# Substitutions in a minibinder against a Bacteroidota response regulator

The target was a DNA-binding response regulator from Bacteroidota, possibly a single domain of it.

Target sequence: MKINCIAIDDEPLALDIIREYCGKTPFLNLLQTFDNAIDTLEYLRNNKVDLILLDIQMEELTGIQLLNALKVRPFVILTTAYDAYALQGFDLDVADYLLKPISFERFLRAVDKVYDRMLNEGNPPSEKPQSAVTADSNVKDFFFVKTETRVEKVRASEVLYVEGMGDYWRIVTPSRRIMTLMNARGIEDVLPEPKFCRVHKSYFVAIDKIDFVERRHIKIADRTIPVSDTYQKNFFDIIEGKR

Starting minibinder: MTEEQREMFRQAMHFMAVLDQANLDKMTPEERERYEAIREEAHEAADLPPEERRRRIDELYAELAALIRRARAR

Computed backbone of the complex, before any changes:
Amino acid sequence: MKINCIAIDDEPLALDIIREYCGKTPFLNLLQTFDNAIDTLEYLRNNKVDLILLDIQMEELTGIQLLNALKVRPFVILTTAYDAYALQGFDLDVADYLLKPISFERFLRAVDKVYDRMLNEGNPPSEKPQSAVTADSNVKDFFFVKTETRVEKVRASEVLYVEGMGDYWRIVTPSRRIMTLMNARGIEDVLPEPKFCRVHKSYFVAIDKIDFVERRHIKIADRTIPVSDTYQKNFFDIIEGKR
Amino acid sequence: MTEEQREMFRQAMHFMAVLDQANLDKMTPEERERYEAIREEAHEAADLPPEERRRRIDELYAELAALIRRARAR
Repeated sequence: MKINCIAIDDEPLALDIIREYCGKTPFLNLLQTFDNAIDTLEYLRNNKVDLILLDIQMEELTGIQLLNALKVRPFVILTTAYDAYALQGFDLDVADYLLKPISFERFLRAVDKVYDRMLNEGNPPSEKPQSAVTADSNVKDFFFVKTETRVEKVRASEVLYVEGMGDYWRIVTPSRRIMTLMNARGIEDVLPEPKFCRVHKSYFVAIDKIDFVERRHIKIADRTIPVSDTYQKNFFDIIEGKR
Repeated sequence: MTEEQREMFRQAMHFMAVLDQANLDKMTPEERERYEAIREEAHEAADLPPEERRRRIDELYAELAALIRRARAR
């Protein structure tokens, strides 16, 4: 059995090391290396991959969440200059972490782990979702949304905004970006009023998370969100205290 | 979800992840304007019939990827 893998790292020396280590590992087949996430995502649309050796940057954490959209999710080994503590708080489901500079011994242990899991058909220590869904005292500060792979618990106070593309909506918090299939009505039903306001056919915003509003654009965290004509009157009535 | 819904879900998720890869600080004002227009055009494309939506999103994806690559290179 061979493991078909790719590697992503923007440092050429790191890729050279990975190529050398893969060459020394008979059960690995290094299909291609990449120095950016965009080329990687394009490759993954068209090619089956068993393992991704991924250099983590804060921007690349979105790339890990994208892996959940794949029909068959590959195993992921993170290569990083950051220790595992710095990654705490992200919902990362990875097979191993490799701290740079990577030794061959540590590399081999990580890929052996993946090999063993593939032989055992990836039998995980199943963490059965045992959620005690309890609305405390008629005040709901969380809600549940269905993703492709599981039901996610979302704390409403953490939501910054929700961005949609038709019936596919992304709920954005400081630590997570959760993709769900739901129409706009469904989003309105789960978001607690009056904390959230629709400002565009494709945006809901958390009123208490707005930094400022300038020329019909909402600044919230790192995003600038437009207020469309259809939603403008209601939005400004709310923030001016008329509603 | 149906198999078709899963495929469209993955397309949307993939496109939004690529939008997140943009470094707007490296873009010219004209490039930032085009980036935001691409995002808005993708929102509008969501109202298209499924086959036309897929084609349109693929076109926008290719343009977005090229724009980000150019900005990243310089």

All structures and binding outcomes described here were predicted by computation, and none was measured.

1. Upon the binder substitutions E3D and R6N, the complex was predicted to form less readily than with the starting design, which served as the reference. Both shortened side chains in helix 1, and R6N also removed a positive charge. Neither design could be placed reliably on the target, so no contacts explained the loss.

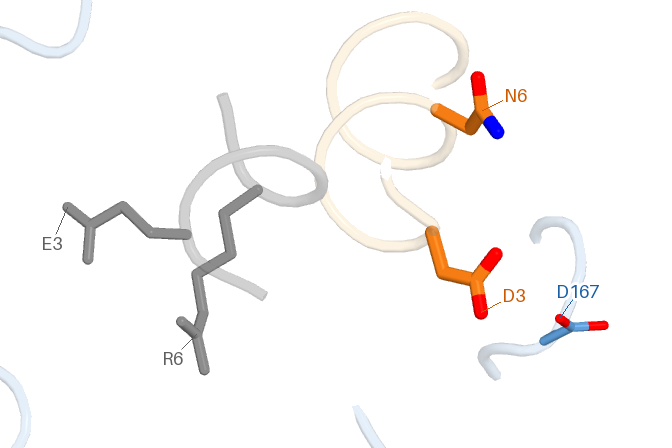
R6N and E3D near target D167, with the old binder overlaid on the new pose, old side chains in gray, new ones in orange and target residues in blue. Each close-up shows one of several predicted models, with close polar atoms joined by dashes; the discussion ignores those that don't recur across predictions.

2. With R39E and E40A applied, contact with the target was expected to weaken. The pair reversed one charge in helix 2 and removed its neighbor's. The binding mode remained uncertain, and both substitutions were dropped.

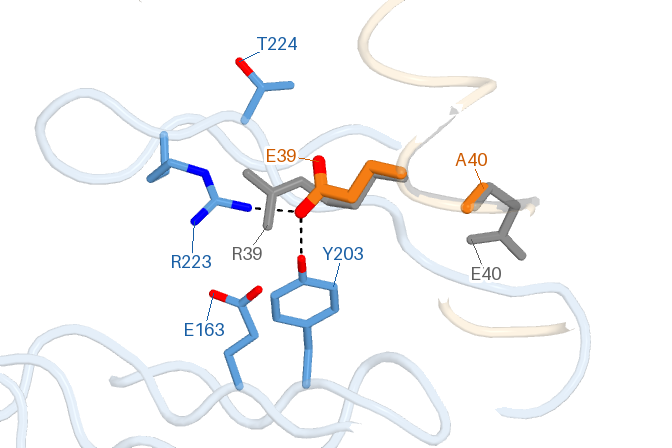
R39E and E40A near target E163, Y203, R223 and T224, with the old binder overlaid on the new pose.

3. For D20V with R53E, the predicted outcome was a loss of affinity, and the reference stood. An acid in helix 1 became a branched hydrophobic residue, and a positive charge in helix 3 became negative. Without a dependable complex, the loss could not be traced to either.

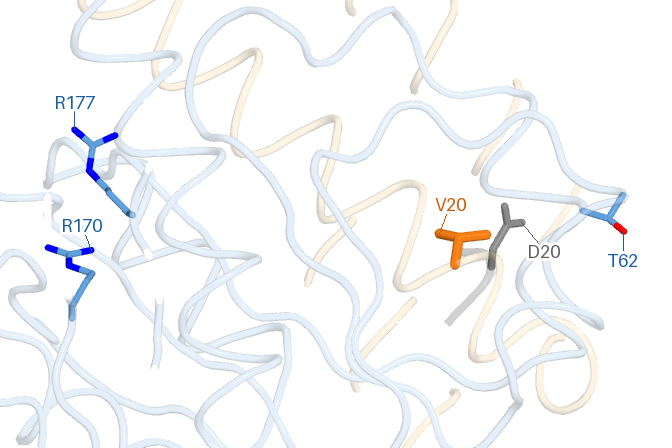
D20V with target T62, R170 and R177.

4. According to the prediction, the variant carrying Q5I, M13F and M16Y bound worse than the reference. It put a hydrophobic side chain and two aromatic rings on helix 1. The added bulk brought no well-defined interface, and the variant was set aside.

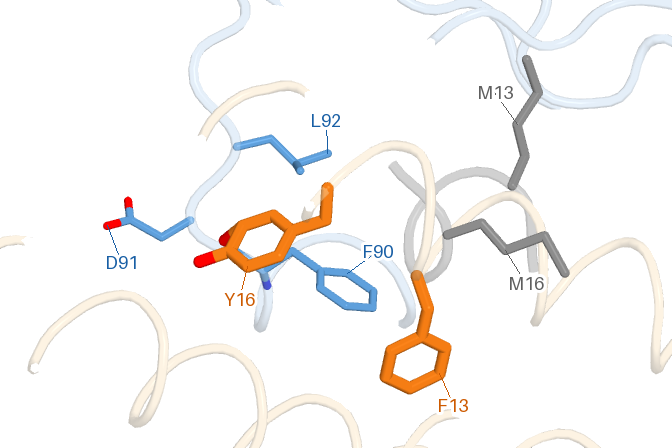
M16Y and M13F near target F90, D91 and L92, with the old binder overlaid on the new pose.

5. The model suggested that I57V, Y61F and R72K hindered recognition of the target, and they were not kept. All were conservative changes in helix 3, removing a methyl group, removing a hydroxyl and exchanging one basic group for another. The binder's placement was too uncertain to reveal a cause.

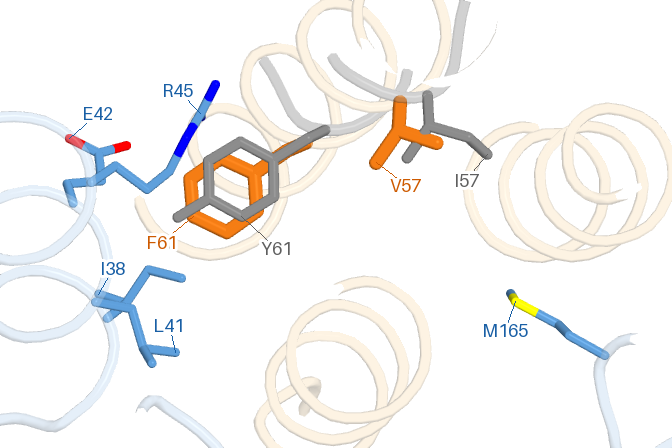
Y61F and I57V with target I38, L41, E42, R45 and M165.

6. Together, M8V, D20Q and H43D impaired predicted binding. Helix 1 lost a flexible methionine and a negative charge, while helix 2 gained an acid. No trustworthy contacts were available to compare, and the starting design remained the reference.

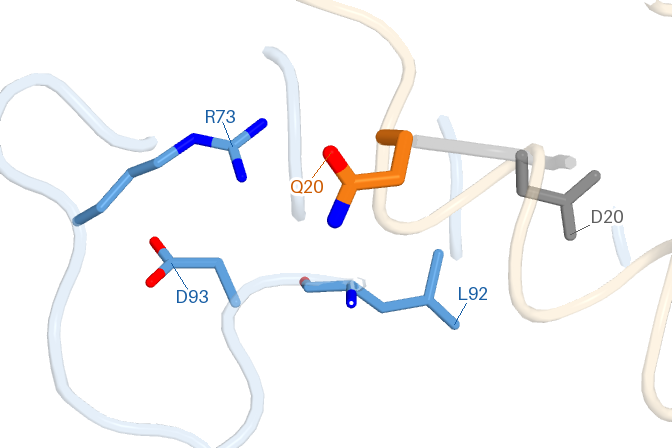
D20Q near target R73, L92 and D93, with the old binder overlaid on the new pose.

7. Upon H43F alone, the modelled complex formed less readily. A polar ring in helix 2 became a larger, nonpolar one, but the binder still found no clear position on the target. The result had no structural explanation, and the reference was unchanged.

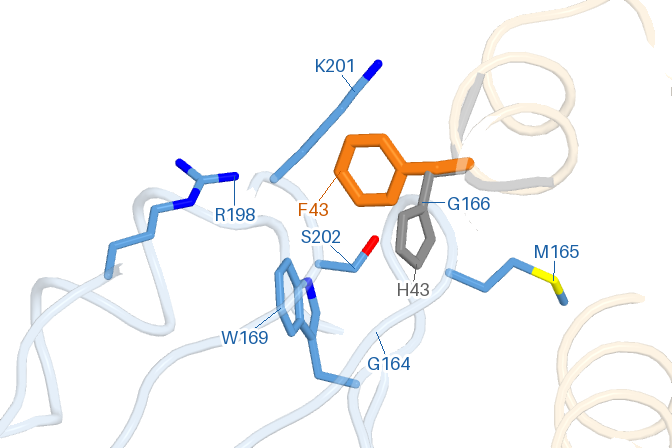
H43F near target G164, M165, G166, W169 and K201, with the old binder overlaid on the new pose.

8. With D58N applied, binding was expected to stay about the same. Replacing this helix 3 acid with its amide removed a charge while preserving size. The pose stayed unresolved, and the substitution was not carried forward.

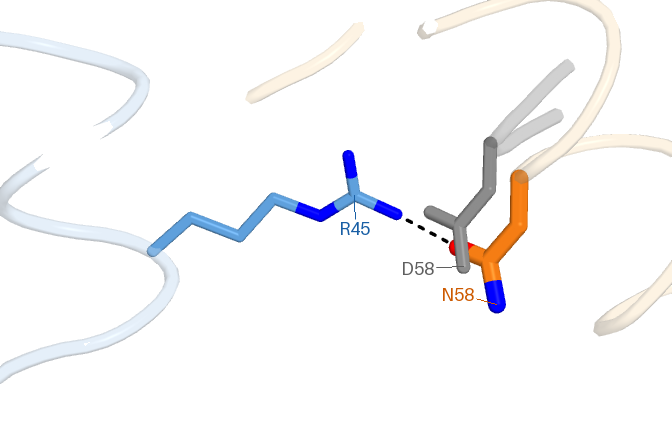
D58N with target R45.

9. For H14V with I68Y, the prediction was lower affinity. Helix 1 exchanged a polar ring for a small hydrophobic group, and helix 3 gained a bulky phenol. Neither this variant nor the reference docked convincingly, so the pair was discarded with the cause unknown.

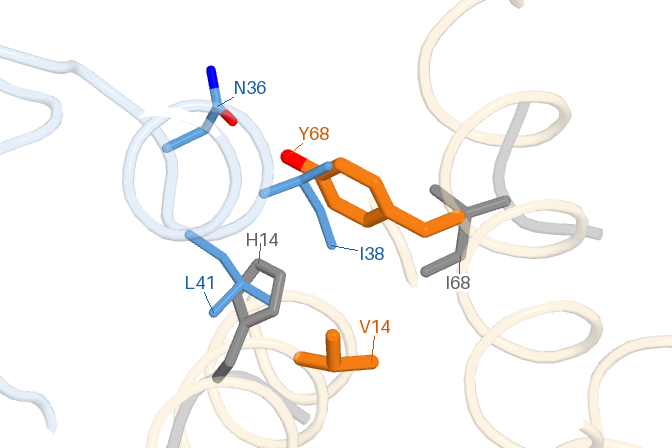
H14V and I68Y near target N36, I38 and L41, with the old binder overlaid on the new pose.

10. The variant with F9I and E40S was predicted to bind worse than the reference. It removed an aromatic ring from helix 1 and a negative charge from helix 2. There was again no reliable interface to interpret, and the starting design was retained.

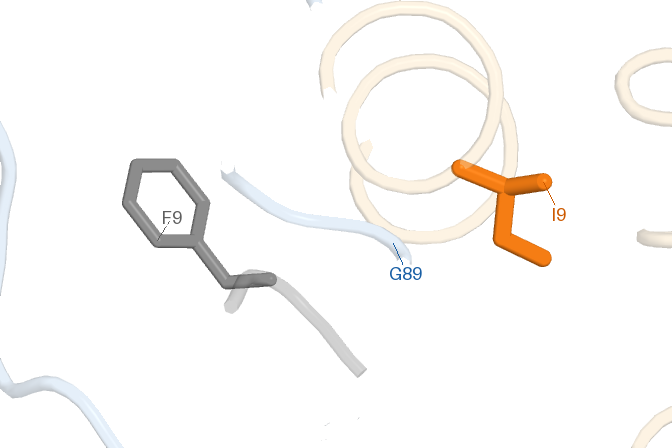
F9I near target G89, with the old binder overlaid on the new pose.

11. The model suggested that F9W and Q21V enhanced recognition of the target, and this variant became the reference. Previously unplaced, the binder now had a defined position. In helix 1, W9 lay against target T147, E148, Y168, M179, T180 and L181, while V21 met target A37 and L41. The larger ring and the new hydrophobic group may have anchored the helix on separate patches, although their contributions could not be told apart.

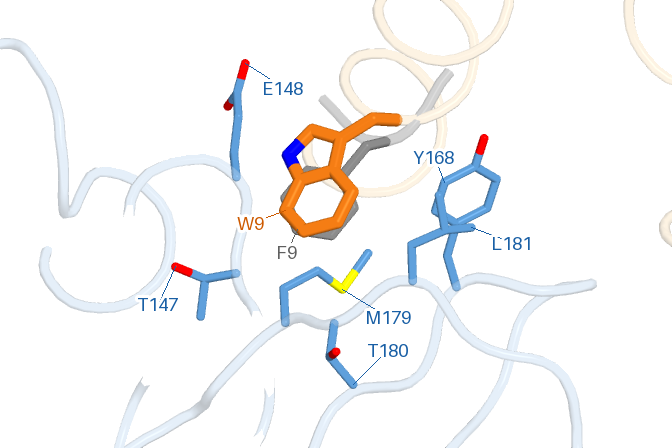
F9W with target T147, E148, Y168, M179, T180 and L181.

12. M13D improved predicted binding and was kept. In helix 1, M13 had touched target M179, and D13 preserved that contact while also reaching target K71. An acid plausibly suited the neighborhood of this lysine, though no salt bridge between them was seen. Elsewhere, binder R10 gained a salt bridge to target E148. The improvement came despite the loss of contacts from binder M16 to target M179 and binder H43 to target E163, and of the salt bridge from binder D58 to target R45.

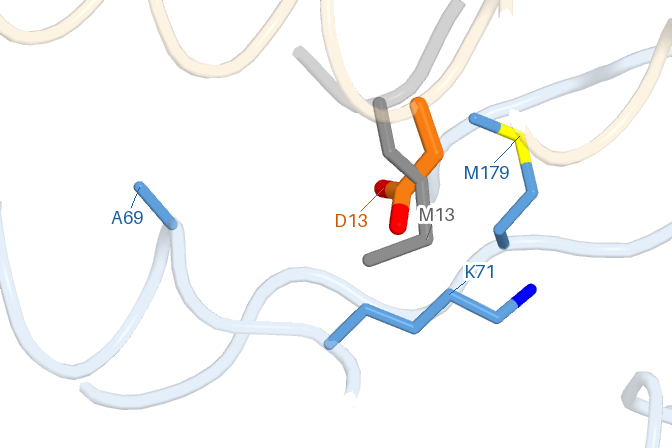
M13D with target A69, K71 and M179.

13. Upon M16F, the complex was predicted to form more readily, giving a new reference. In helix 1, M16 had rested against target E163, M165 and R170, with a backbone hydrogen bond to R170. F16 lost that bond but kept the packing and added target M179, suggesting that a broad, rigid ring better filled the space by the target's methionines. In helix 3, binder D58 regained its salt bridge to target R45, binder Y61 met the same arginine, and binder A65 met target I38. The salt bridge from binder R10 to target E148 disappeared, as did the contact from binder H14 to target L41.

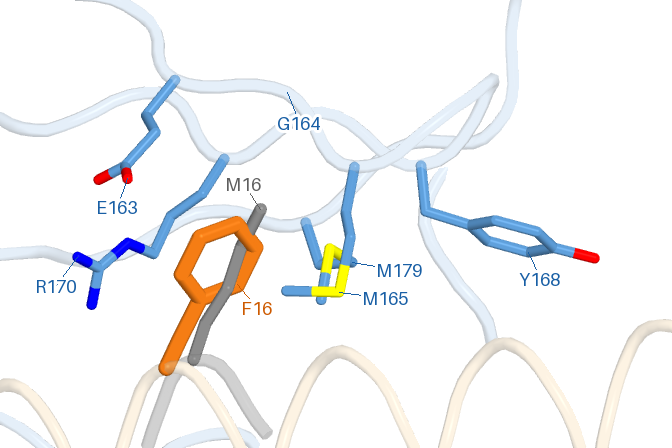
M16F with target E163, M165, R170 and M179.

14. With W9L, R39Q and H43F applied, contact with the target was expected to strengthen, and all three entered the reference. The smaller L9 retained target E148, Y168, M179 and T180 but gave up T147 and L181. In helix 2, R39 had formed a salt bridge to target E163 while lying close to the like charges of target R170 and R223. Neutral Q39 instead hydrogen-bonded to target Y203, which may have relieved repulsion. Binder H43 had hydrogen-bonded to target E163 and K201 and touched S202 and Y203. F43 settled against target G164, M165, G166, W169, K201 and S202, with a hydrogen bond between its backbone and that of G166. Elsewhere, binder R6 and M8 met target E148 and M165, respectively, and the R10 salt bridge returned. Binder Q5 lost a backbone hydrogen bond to target Y168, and binder D47 lost a salt bridge to target K201. No substitution could be credited alone. Since H43F had fared worse in variant 7, any benefit from it probably depended on the rest of the binder.

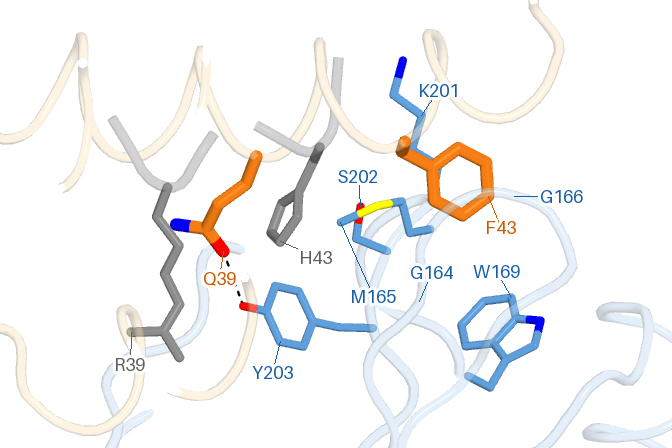
H43F and R39Q with target G164, M165, G166, W169, K201, S202 and Y203.

15. For D20P, the predicted outcome was a large loss of affinity, and the reference stood. In helix 1, D20 had touched target A69 and formed salt bridges to target R170, R177 and R223, despite the nearby negative charge of target E163. With proline, the binder could no longer be placed reliably. Proline lacks both the charge and the backbone amide hydrogen used in helical bonding, so lost ion pairing, a distorted helix or both may have been responsible.

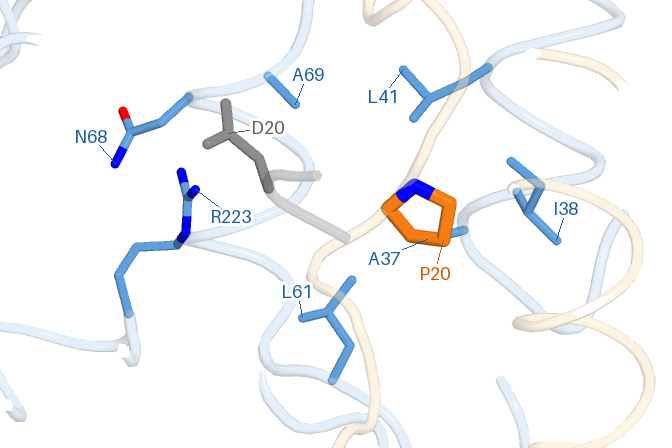
D20P near target A37, L41, N68, A69 and R223, with the variant overlaid on the reference pose.

16. According to the prediction, the variant with F16Y and F43H bound far worse than the reference, and it was not kept. Y16 still lay against target E163, G164, M165 and R170 and gained a hydrogen bond to the G164 backbone, but it lost M179. H43 gave up target G164 through G166 and W169, including the backbone pairing with G166. It instead touched target H200, S202 and Y203, with a backbone hydrogen bond to K201. Binder L24 also lost target T224. More polar rings seemed less suited to these patches, but the loss could not be divided between the substitutions.

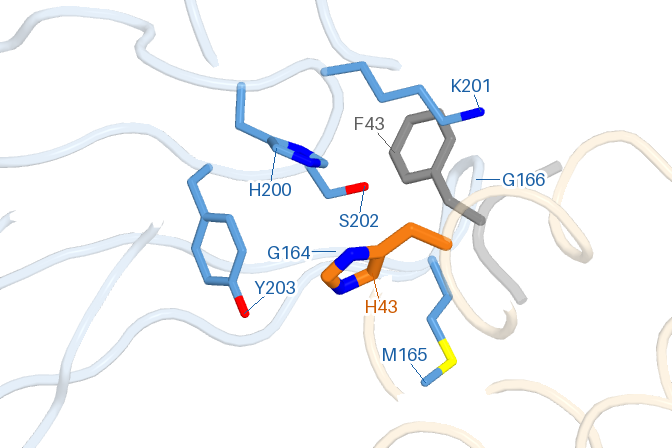
F43H with target G164, M165, G166, H200, K201, S202 and Y203.

The best design overall was variant 14, which was predicted to bind far better than the start and had a confidently modelled interface. Relative to the starting minibinder, it carried F9L, M13D, M16F, Q21V, R39Q and H43F.

Final sequence: MTEEQREMLRQADHFFAVLDVANLDKMTPEERERYEAIQEEAFEAADLPPEERRRRIDELYAELAALIRRARAR

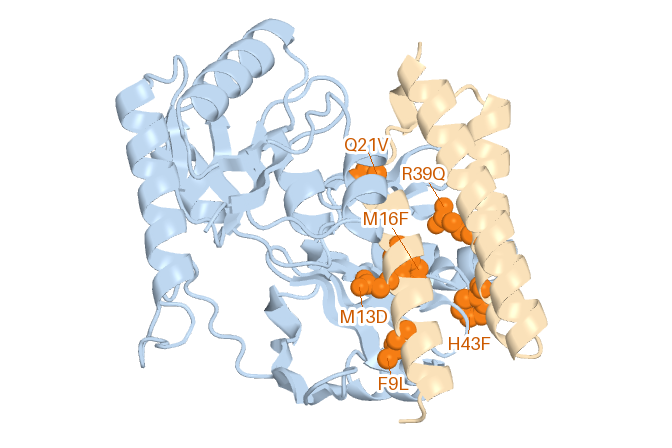
The final complex, with the target in pale blue, the binder in pale orange and side chains that differ from the start as orange spheres.

The predictions favored nonpolar packing around target M165 and M179. Phenylalanine at binder position 16 had the most direct support, having helped as a single substitution. The favored combinations also placed phenylalanine at 43 against target G164 through G166 and W169, leucine or tryptophan at 9 by target Y168 and M179, and valine at 21 by target A37 and L41. Binder helix 3 added packing on target I38 through A65, I68 and R69.

Around this packing, the predictions favored polar side chains matched to local charge: aspartate at 13 near target K71, aspartate at 20 facing the target's arginine cluster, and neutral glutamine at 39 by target Y203. Binder R10, E44 and R69 supplied further salt bridges. The predictions argued most strongly against proline at 20 and against pairing tyrosine at 16 with histidine at 43. More tentatively, they suggested avoiding a positive charge at 39, beside target R170 and R223.